Client: My target is a 3-hydroxyacyl-CoA dehydrogenase from Micrococcaceae, possibly just one domain of it: MRALARTIAQAAVEVLAGTRPVQQLSRTLDPGCLAALQHRAALTRAHAASVQGGQSRLHRSPMVRSVHLCAVTDGVYEASLVVSEELRSRAVAMRLEGNNGAWKVTALEIG

The starting design is an antibody Fv: VH: QVQLVQSGAEVKKPGASVKVSCKAFGYTFTSFFIHWVRQAPGQGLEWVGFIFPTFGFTNYAQKFQGRVTMTRDTSISTAYMELSRLRSDDTAVYYCARYNVSISALDIWGQGTMVTVSS VL: DIQMTQSPSSVSASVGDRVTIACRASESIDNELNWYQQRPGKAPQLLIYAASKLHSGVPSRFSGSGSGTDFTLTINSLQPEDFATYYCQQAESDNLTFGGGTKLEIK

The predicted pose of the binder on its target:
């Protein structure tokens, strides 16, 4: 579970950074979480274009610094993560729900 | 049926590379980690690393850092492990296995691929 | 990496016997310990997860116990199909590690 939460958090932060297409999360995030992430990523790109903030020539992947898990009930976990980027750290909170060994994010908050 | 089917046996010379395939059937390939585990003749199991197919994130055992590359093709539900700069002590059966996060265990194993490295 | 030490490396036993196999972790892994059975010429198969939980279809003569660093697999009333090699494996870290294995042979 920790490895899964880590990979989802890193991928979601990469979507916000503009280095991962949001469609890669379409089977991992429920439709509401996906739409919210997509909308936020579009706003982040529009703001970056207006201030002429570009990516550095060498793009650095986000790093998950910590993961805290709580088993809420059978088939439901909540995770709190800290993800560092080159210039900032982000808090990530997610709810994971399992169905037949497959897991989806049903709530996602990124600071 | 849920299963992992691996590519056939390979014979290589020292210094060459090998790429083993692992095709998933009967489950959603992108929802589970794929781990690679090897076993030298008459010896125990040795973990090589994993990939998460959806995002392509990998984690390798330190022993294999710089020599192993794990990839996937989600359109054909297939994972790959490539091991470079082969030497005779890389001779082993290489297994792919599905990691089930719900139980924190390797619950489905491929049949194994024998890789023989000899001069 | 978390080191896993299995003992004994081999054991000879007869059908109907009770066998115990030990596994020790170099640091606490809580209950994140799995057991696998490997029959000759075959891939490993999951027997036990979370130290003590039987995987689907595993006979009740298999049991696991322990937490922290010391774990045991017990096979009650050995059957002919139980003669195999058994591996413990920790899942506490993302870097999985296996014990050296215990080969169970017919006496």
């Amino acid at each position: 579970m920790r490895a899964l939460a880590r990979t989802i958090a890193q991928a979601a932060v990469e979507v916000l950074a503009g280095t991962r297409p949001v469609q890669q999360l379409s089977r991992t995030l429920d439709p509401g979480c996906l739409a919210a992430l997509q909308h936020r990523a579009a706003l982040t790109r529009a703001h970056a274009a207006s201030v002429q903030g570009g990516q550095s020539r060498l793009h650095r992947s986000p790093m998950v610094r910590s993961v805290h898990l709580c088993a809420v009930t059978d088939g439901v976990y909540e995770a709190s993560l800290v993800v560092s980027e080159e210039l900032r750290s982000r808090a990530v909170a997610m709810r994971l729900e399992g169905n037949n060994g497959a897991w989806k994010v049903t709530a996602l908050e990124i600071g | 049926q849920v299963q992992l089917v691996q590519s056939g046996a390979e014979v290589k010379k020292p210094g060459a590379s090998v790429k083993v395939s692992c095709k998933a059937f009967g489950y959603t390939f992108t929802s589970f980690f794929i781990h690679w585990v090897r076993q030298a003749p008459g010896q125990g199991l040795e973990w090589v690393g994993f990939i998460f197919p959806t995002f392509g994130f990998t984690n390798y055992a330190q022993k294999f850092q710089g020599r192993v590359t794990m990839t996937r093709d989600t359109s054909i539900s297939t994972a790959y492990m490539e091991l470079s700069r082969l030497r005779s002590d890389d001779t082993a059966v290489y297994y792919c296995a599905r990691y089930n996060v719900s139980i924190s265990a390797l619950d489905i194993w491929g049949q194994g691929t024998m890789v023989t490295v000899s001069s | 990496d978390i080191q896993m030490t299995q003992s004994p490396s081999s054991v000879s036993a007869s059908v109907g016997d009770r066998v115990t196999i030990a596994c020790r972790a170099s640091e606490s892994i809580d209950n994140e310990l799995n057991w696998y059975q490997q029959r000759p010429g075959k891939a490993p198969q999951l027997l036990i997860y979370a130290a003590s939980k039987l995987h689907s279809g595993v006979p009740s003569r298999f049991s696991g116990s322990g937490s922290g660093t010391d774990f045991t697999l017990t096979i009650n009333s050995l059957q002919p199909e139980d003669f195999a090699t058994y591996y413990c494996q920790q899942a506490e870290s993302d870097n999985l590690t296996f014990g050296g294995g215990t080969k169970l042979e017919i006496k």

How does it sit on the target?

Consultant: Every structure and outcome here is a computed prediction, with no experimental test behind it. Numbering is sequential along each chain and follows no antibody scheme.

The Fv sits mainly on the target's N-terminal helix. In CDR-H2, VH F52 touches target L4, VH F57 lies further along the helix, and VH F55 reaches between it and target L25 and T28. In CDR-H1, VH F33 covers target A3, L4 and T7, while VH S31 and F32 meet target A102 and G101, respectively. In CDR-H3, VH V101 rests on target M1 and L4, and VH S102 hydrogen-bonds to target W103. CDR-L3 adds salt bridges from VL E92 to target R2 and from VL D94 to target R6.

Each design is compared with the baseline, the best design so far, which is initially this one.

Client: What does VH F57E do? The phenylalanine lies against target T7, Q10, A11, E14 and R20.

Consultant: The modelled interface deteriorates sharply, and the Fv has no reliable placement. Glutamate gives up the ring's flat surface and would bring a negative charge near target E14, either of which could be responsible.

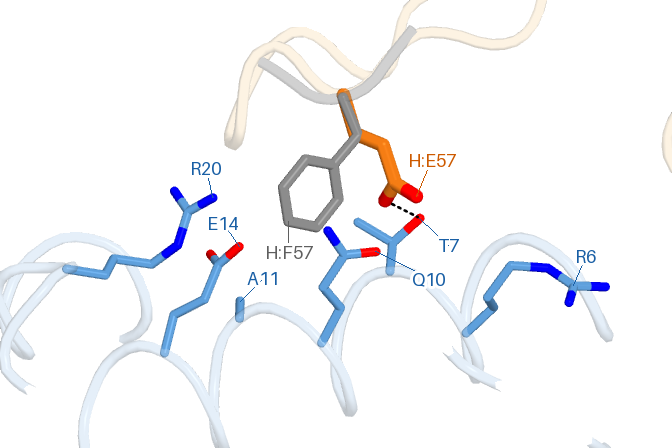
VH F57E, with the old side chain in gray, the new one in orange, and target R6, T7, Q10, A11, E14 and R20 in blue. Only one of the repeated predictions is pictured each time, with dashes for its possible hydrogen bonds; a bond that most other predictions lack is treated as absent in the text.

Client: How about VH F33W/S102E? VH F33 covers target A3, L4 and T7, and VH S102 bonds to target W103.

Consultant: This design scores far below the baseline, and its pose is uncertain. Tryptophan may crowd the helix, or glutamate may disrupt the serine's hydrogen bond, but the effects cannot be separated.

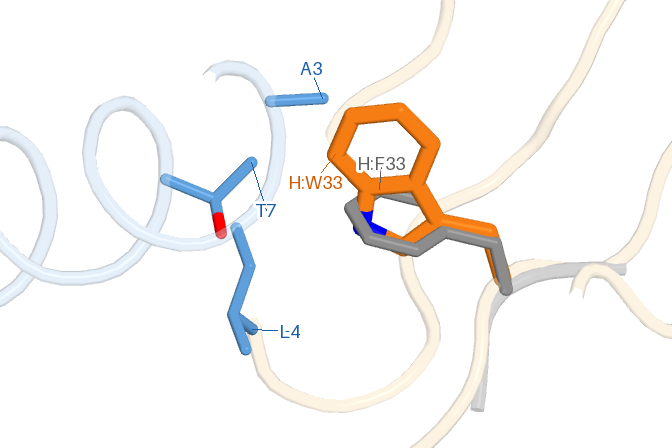
VH F33W laid onto the baseline pose, beside target A3, L4 and T7.

Client: VL D94 forms a salt bridge with target R6. What happens with VL D94E?

Consultant: The modelled interface improves, and this becomes the baseline. Glutamate keeps the bridge and also touches target A3. Its extra methylene probably lets it rest against the helix while still reaching the arginine.

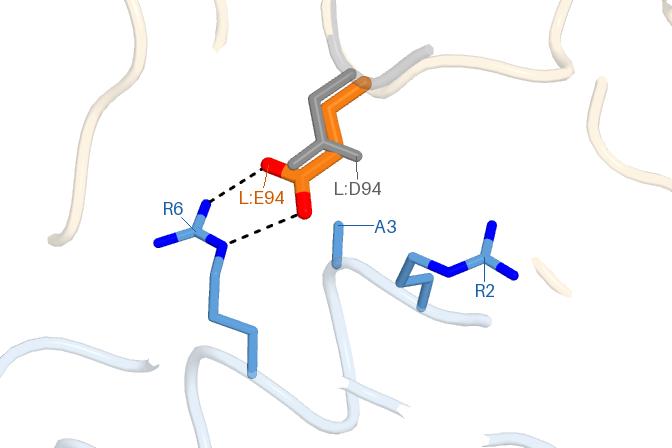
VL D94E with target R2, A3 and R6.

Client: And VH F57H, replacing the ring that meets target T7, Q10, A11, E14 and R20?

Consultant: It scores far below the baseline. No dependable pose emerges, so there are no contacts to explain the result. Histidine is smaller and more polar than phenylalanine, and may supply too little hydrophobic packing in this design.

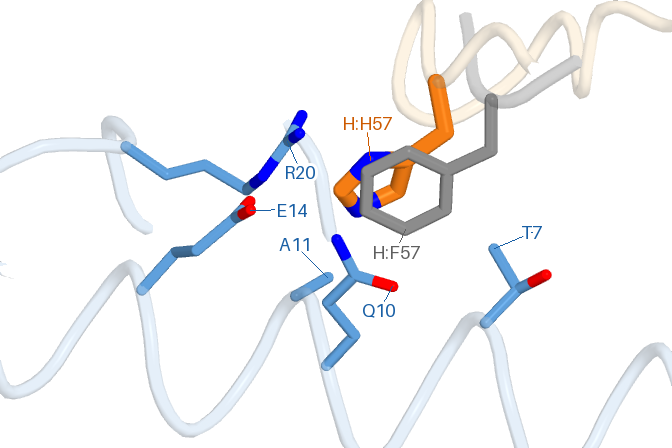
VH F57H near target T7, Q10, A11, E14 and R20.

Client: What about VH F52Y/S104E? VH F52 touches target L4, while VH S104, in CDR-H3, has no consistent partner.

Consultant: The pair scores above the baseline and is carried forward with VL D94E. Tyrosine retains the contact with target L4, and VH E104 hydrogen-bonds to the backbone of target M1. VL E92 also gains a backbone hydrogen bond with target R2. Better anchoring of the target's N-terminal end is a plausible reason, though neither substitution can be credited alone.

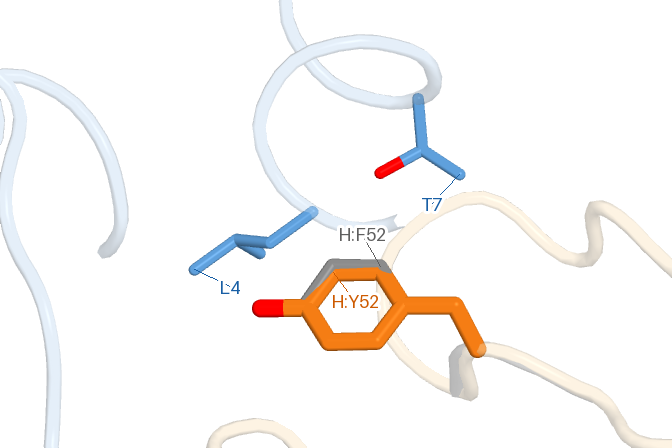
VH F52Y with target L4 and T7.

Client: VH Y52 now touches target L4. VH F55 nestles among target T7, I8, A11, L25 and T28, with a backbone hydrogen bond to R20. How does VH Y52V/F55H fare?

Consultant: The modelled interface deteriorates badly, leaving no trustworthy pose. Valine shortens the reach toward target L4, and histidine puts polar atoms into a largely hydrophobic site. Either or both could account for the drop.

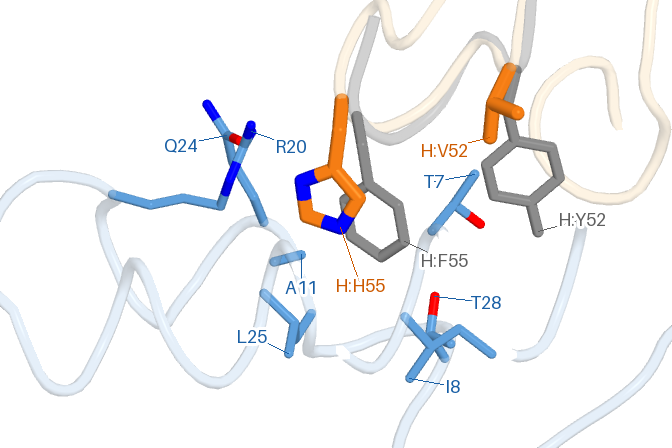
VH Y52V/F55H laid onto the baseline pose, with target T7, I8, A11, R20, Q24, L25 and T28.

Client: What comes of VH E104R, where the glutamate bonds to the backbone of target M1?

Consultant: That design scores far below the baseline. Arginine loses the bond and only grazes target Y77, while VH V101 loses a contact it has with target W103 in the baseline. A carboxylate can accept hydrogen bonds and generally suits the partially positive start of a helix, so a long, positive donor is probably a poor match.

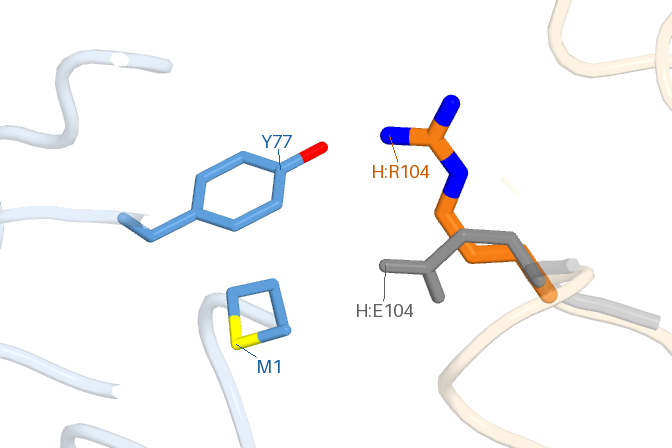
VH E104R with target M1 and Y77.

Client: VL E94 touches target A3 and pairs with target R6. What does VL E94I give?

Consultant: The modelled interface deteriorates. Isoleucine still meets target A3 but cannot form the salt bridge, which suggests that packing alone does not make up for the charge.

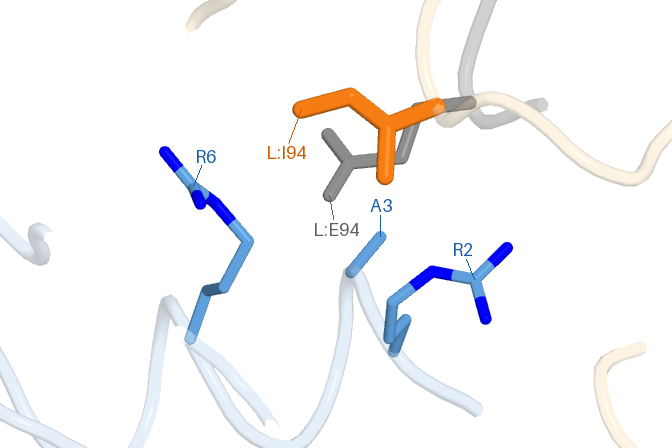
VL E94I beside target R2, A3 and R6.

Client: And VH F55N, at the ring surrounded by target T7, I8, A11, L25 and T28?

Consultant: It scores far below the baseline, and the Fv cannot be placed with confidence. A small, polar amide probably cannot fill this hydrophobic site. Here the loss can be assigned to VH position 55 alone.

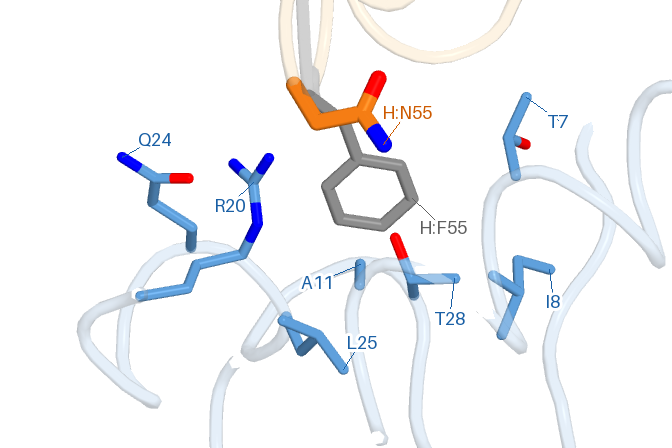
VH F55N laid onto the baseline pose, among target T7, I8, A11, R20, Q24, L25 and T28.

Client: VL E92 has a salt bridge and a backbone hydrogen bond with target R2. What about VL E92Y?

Consultant: The design scores about level with the baseline, which stays as it is. Tyrosine makes neither bond and only brushes target R2. Those bonds may contribute little overall, as often happens when water competes for exposed polar groups.

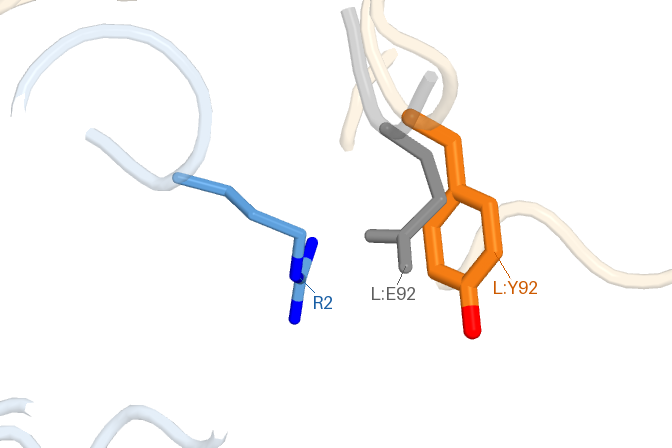
VL E92Y with target R2.

Client: How does VH S31Y/Y52L compare? The serine touches target A102, and the tyrosine target L4.

Consultant: The modelled interface deteriorates greatly, with no credible pose. A bulky ring at VH 31 might crowd the target, or leucine might be a poor replacement for the flat ring at VH 52. The pairing leaves the cause open.

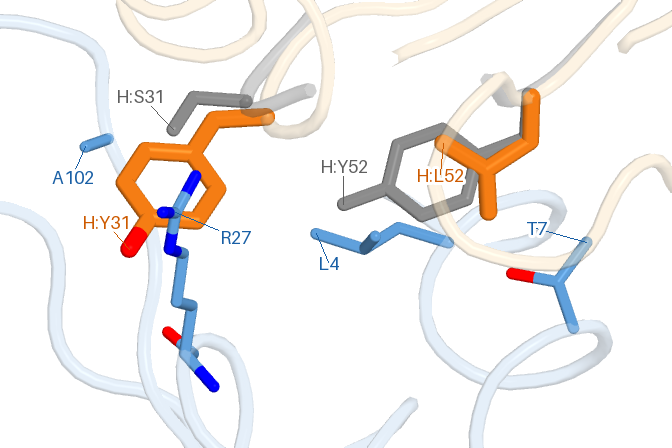
VH S31Y/Y52L laid onto the baseline pose, with target L4, T7, R27 and A102.

Client: What does VL E94W do in place of the glutamate contacting target A3 and R6?

Consultant: It scores far below the baseline. Tryptophan lies against target R6, T7 and Q10 without a salt bridge, and contacts shift elsewhere. VH F55 gains target Q24, while VH V101 and E104 gain hydrogen bonds to the backbone of target M1 and R2, respectively. However, VH F32 loses target G101, and VH F57 loses target A11 and E14. The large ring seems to displace the Fv, at a cost the new contacts do not repay.

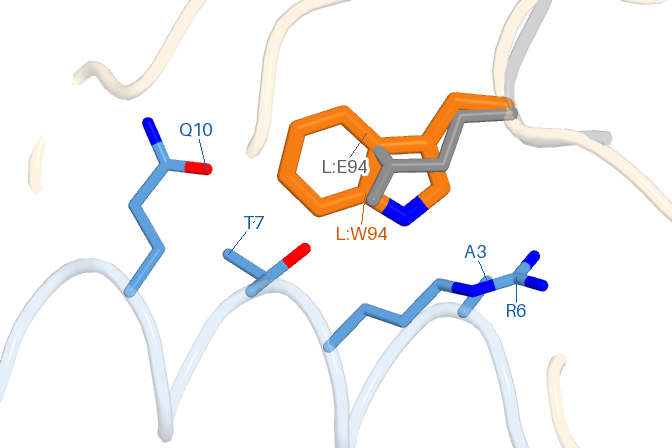
VL E94W with target A3, R6, T7 and Q10, the old binder laid onto the new pose.

Client: VH T30, in CDR-H1, only skims target R27. What happens with VH T30W?

Consultant: The modelled interface is about as good as before, and the substitution is not kept. Tryptophan does settle against target R27, but this peripheral contact apparently adds little.

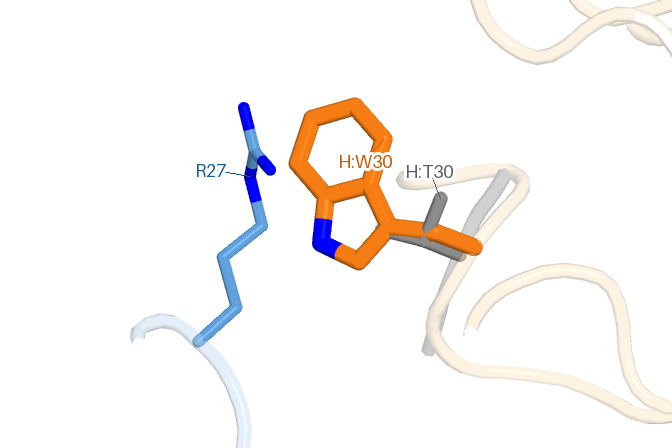
VH T30W beside target R27.

Client: And VL E94S, again replacing the glutamate that touches target A3 and bridges to R6?

Consultant: This scores below the baseline. Serine loses the bridge and hardly reaches target A3. Together with the isoleucine and tryptophan results, that points to a preference for negative charge, and the comparison with aspartate suggests that length matters too.

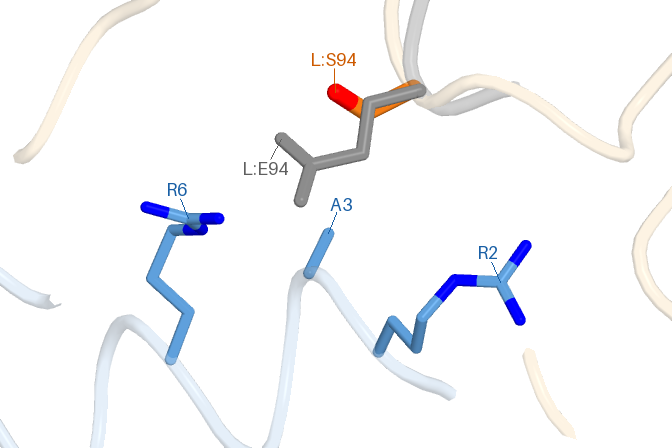
VL E94S near target R2, A3 and R6.

Client: What does VH F57H do on the present baseline? The phenylalanine still meets target T7, Q10, A11, E14 and R20.

Consultant: The modelled interface improves, making this the new baseline. Histidine stays against target T7, Q10 and A11, and hydrogen-bonds to target E14, R20, and both the side chain and backbone of T7. A flat ring with polar nitrogens seems well suited to this partly polar patch.

The earlier design with this substitution, which scores far below its own baseline, differs only in lacking VH F52Y/S104E. That pair may steady the pose enough for histidine to form its bonds, which need precise geometry.

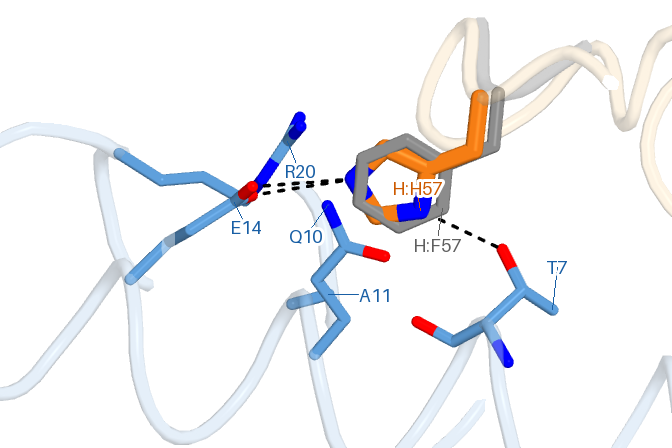
VH F57H with target T7, Q10, A11, E14 and R20.

Client: VH F55 now contacts target T7, I8, A11, R20, L25 and T28, with its backbone bond to R20. How does VH F55M fare?

Consultant: It scores far below the baseline. Methionine keeps the bond and all the packing except that with target T28, so the contacts hardly explain so large a drop. A rigid, broad ring may fill the site better than a flexible chain.

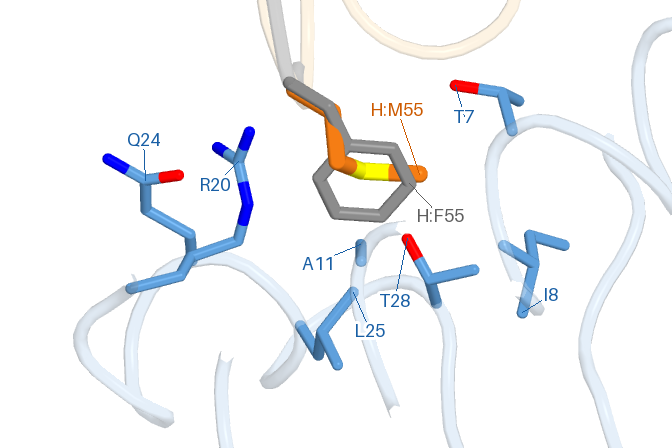
VH F55M among target T7, I8, A11, R20, Q24, L25 and T28.

Client: What about VH H57T? The histidine bonds to target T7, E14 and R20, and also touches Q10 and A11.

Consultant: The modelled interface deteriorates, so histidine stays. Threonine keeps only packing against target T7. VL E92 regains its backbone bond with target R2, absent from the histidine baseline, but that does not compensate. Although polar, threonine is probably too short to span the patch.

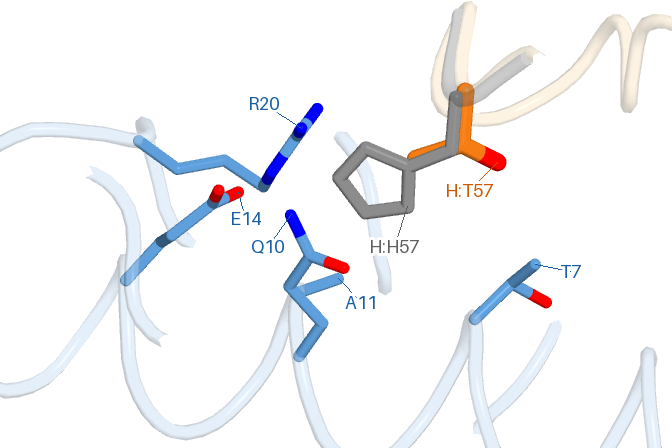
VH H57T beside target T7, Q10, A11, E14 and R20.

Client: Which design ranks highest overall?

Consultant: The one carrying VH F52Y/F57H/S104E and VL D94E. It scores far above the starting design, and its interface is predicted with confidence. Its sequence is: VH: QVQLVQSGAEVKKPGASVKVSCKAFGYTFTSFFIHWVRQAPGQGLEWVGFIYPTFGHTNYAQKFQGRVTMTRDTSISTAYMELSRLRSDDTAVYYCARYNVSIEALDIWGQGTMVTVSS VL: DIQMTQSPSSVSASVGDRVTIACRASESIDNELNWYQQRPGKAPQLLIYAASKLHSGVPSRFSGSGSGTDFTLTINSLQPEDFATYYCQQAESENLTFGGGTKLEIK

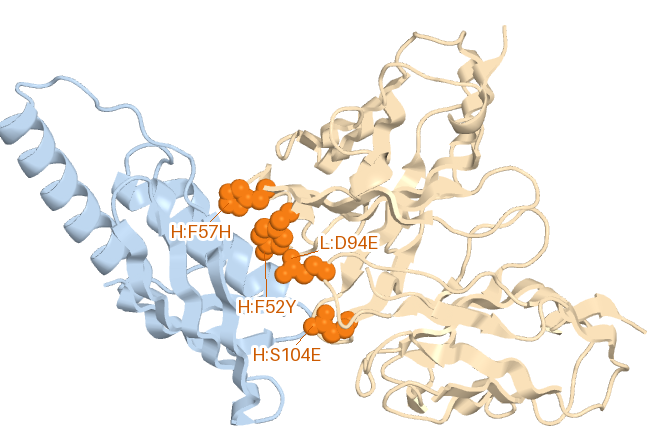
The whole final complex, with the target in pale blue, the binder in pale orange, and the side chains that differ from the start as orange spheres.

Client: So what does this target want from a binder?

Consultant: The predictions favor phenylalanine at VH 55, in the hydrophobic site around target I8, A11 and L25. Even methionine falls far short there. At VH 57 they favor a ring, with histidine preferred for target T7, E14 and R20 once VH F52Y/S104E is present.

They also favor glutamate at VL 94 for target R6 and at VH 104 for the backbone of target M1. Keeping VH F33, VH S102 and an aromatic residue at VH 52 looks prudent, although that evidence comes only from paired substitutions. VL 92 tolerates tyrosine and VH 30 tolerates tryptophan, without gain.

They argue against a polar or flexible side chain at VH 55, an acidic or short one at VH 57, charge reversal at VH 104, and an uncharged residue at VL 94, especially one as bulky as tryptophan.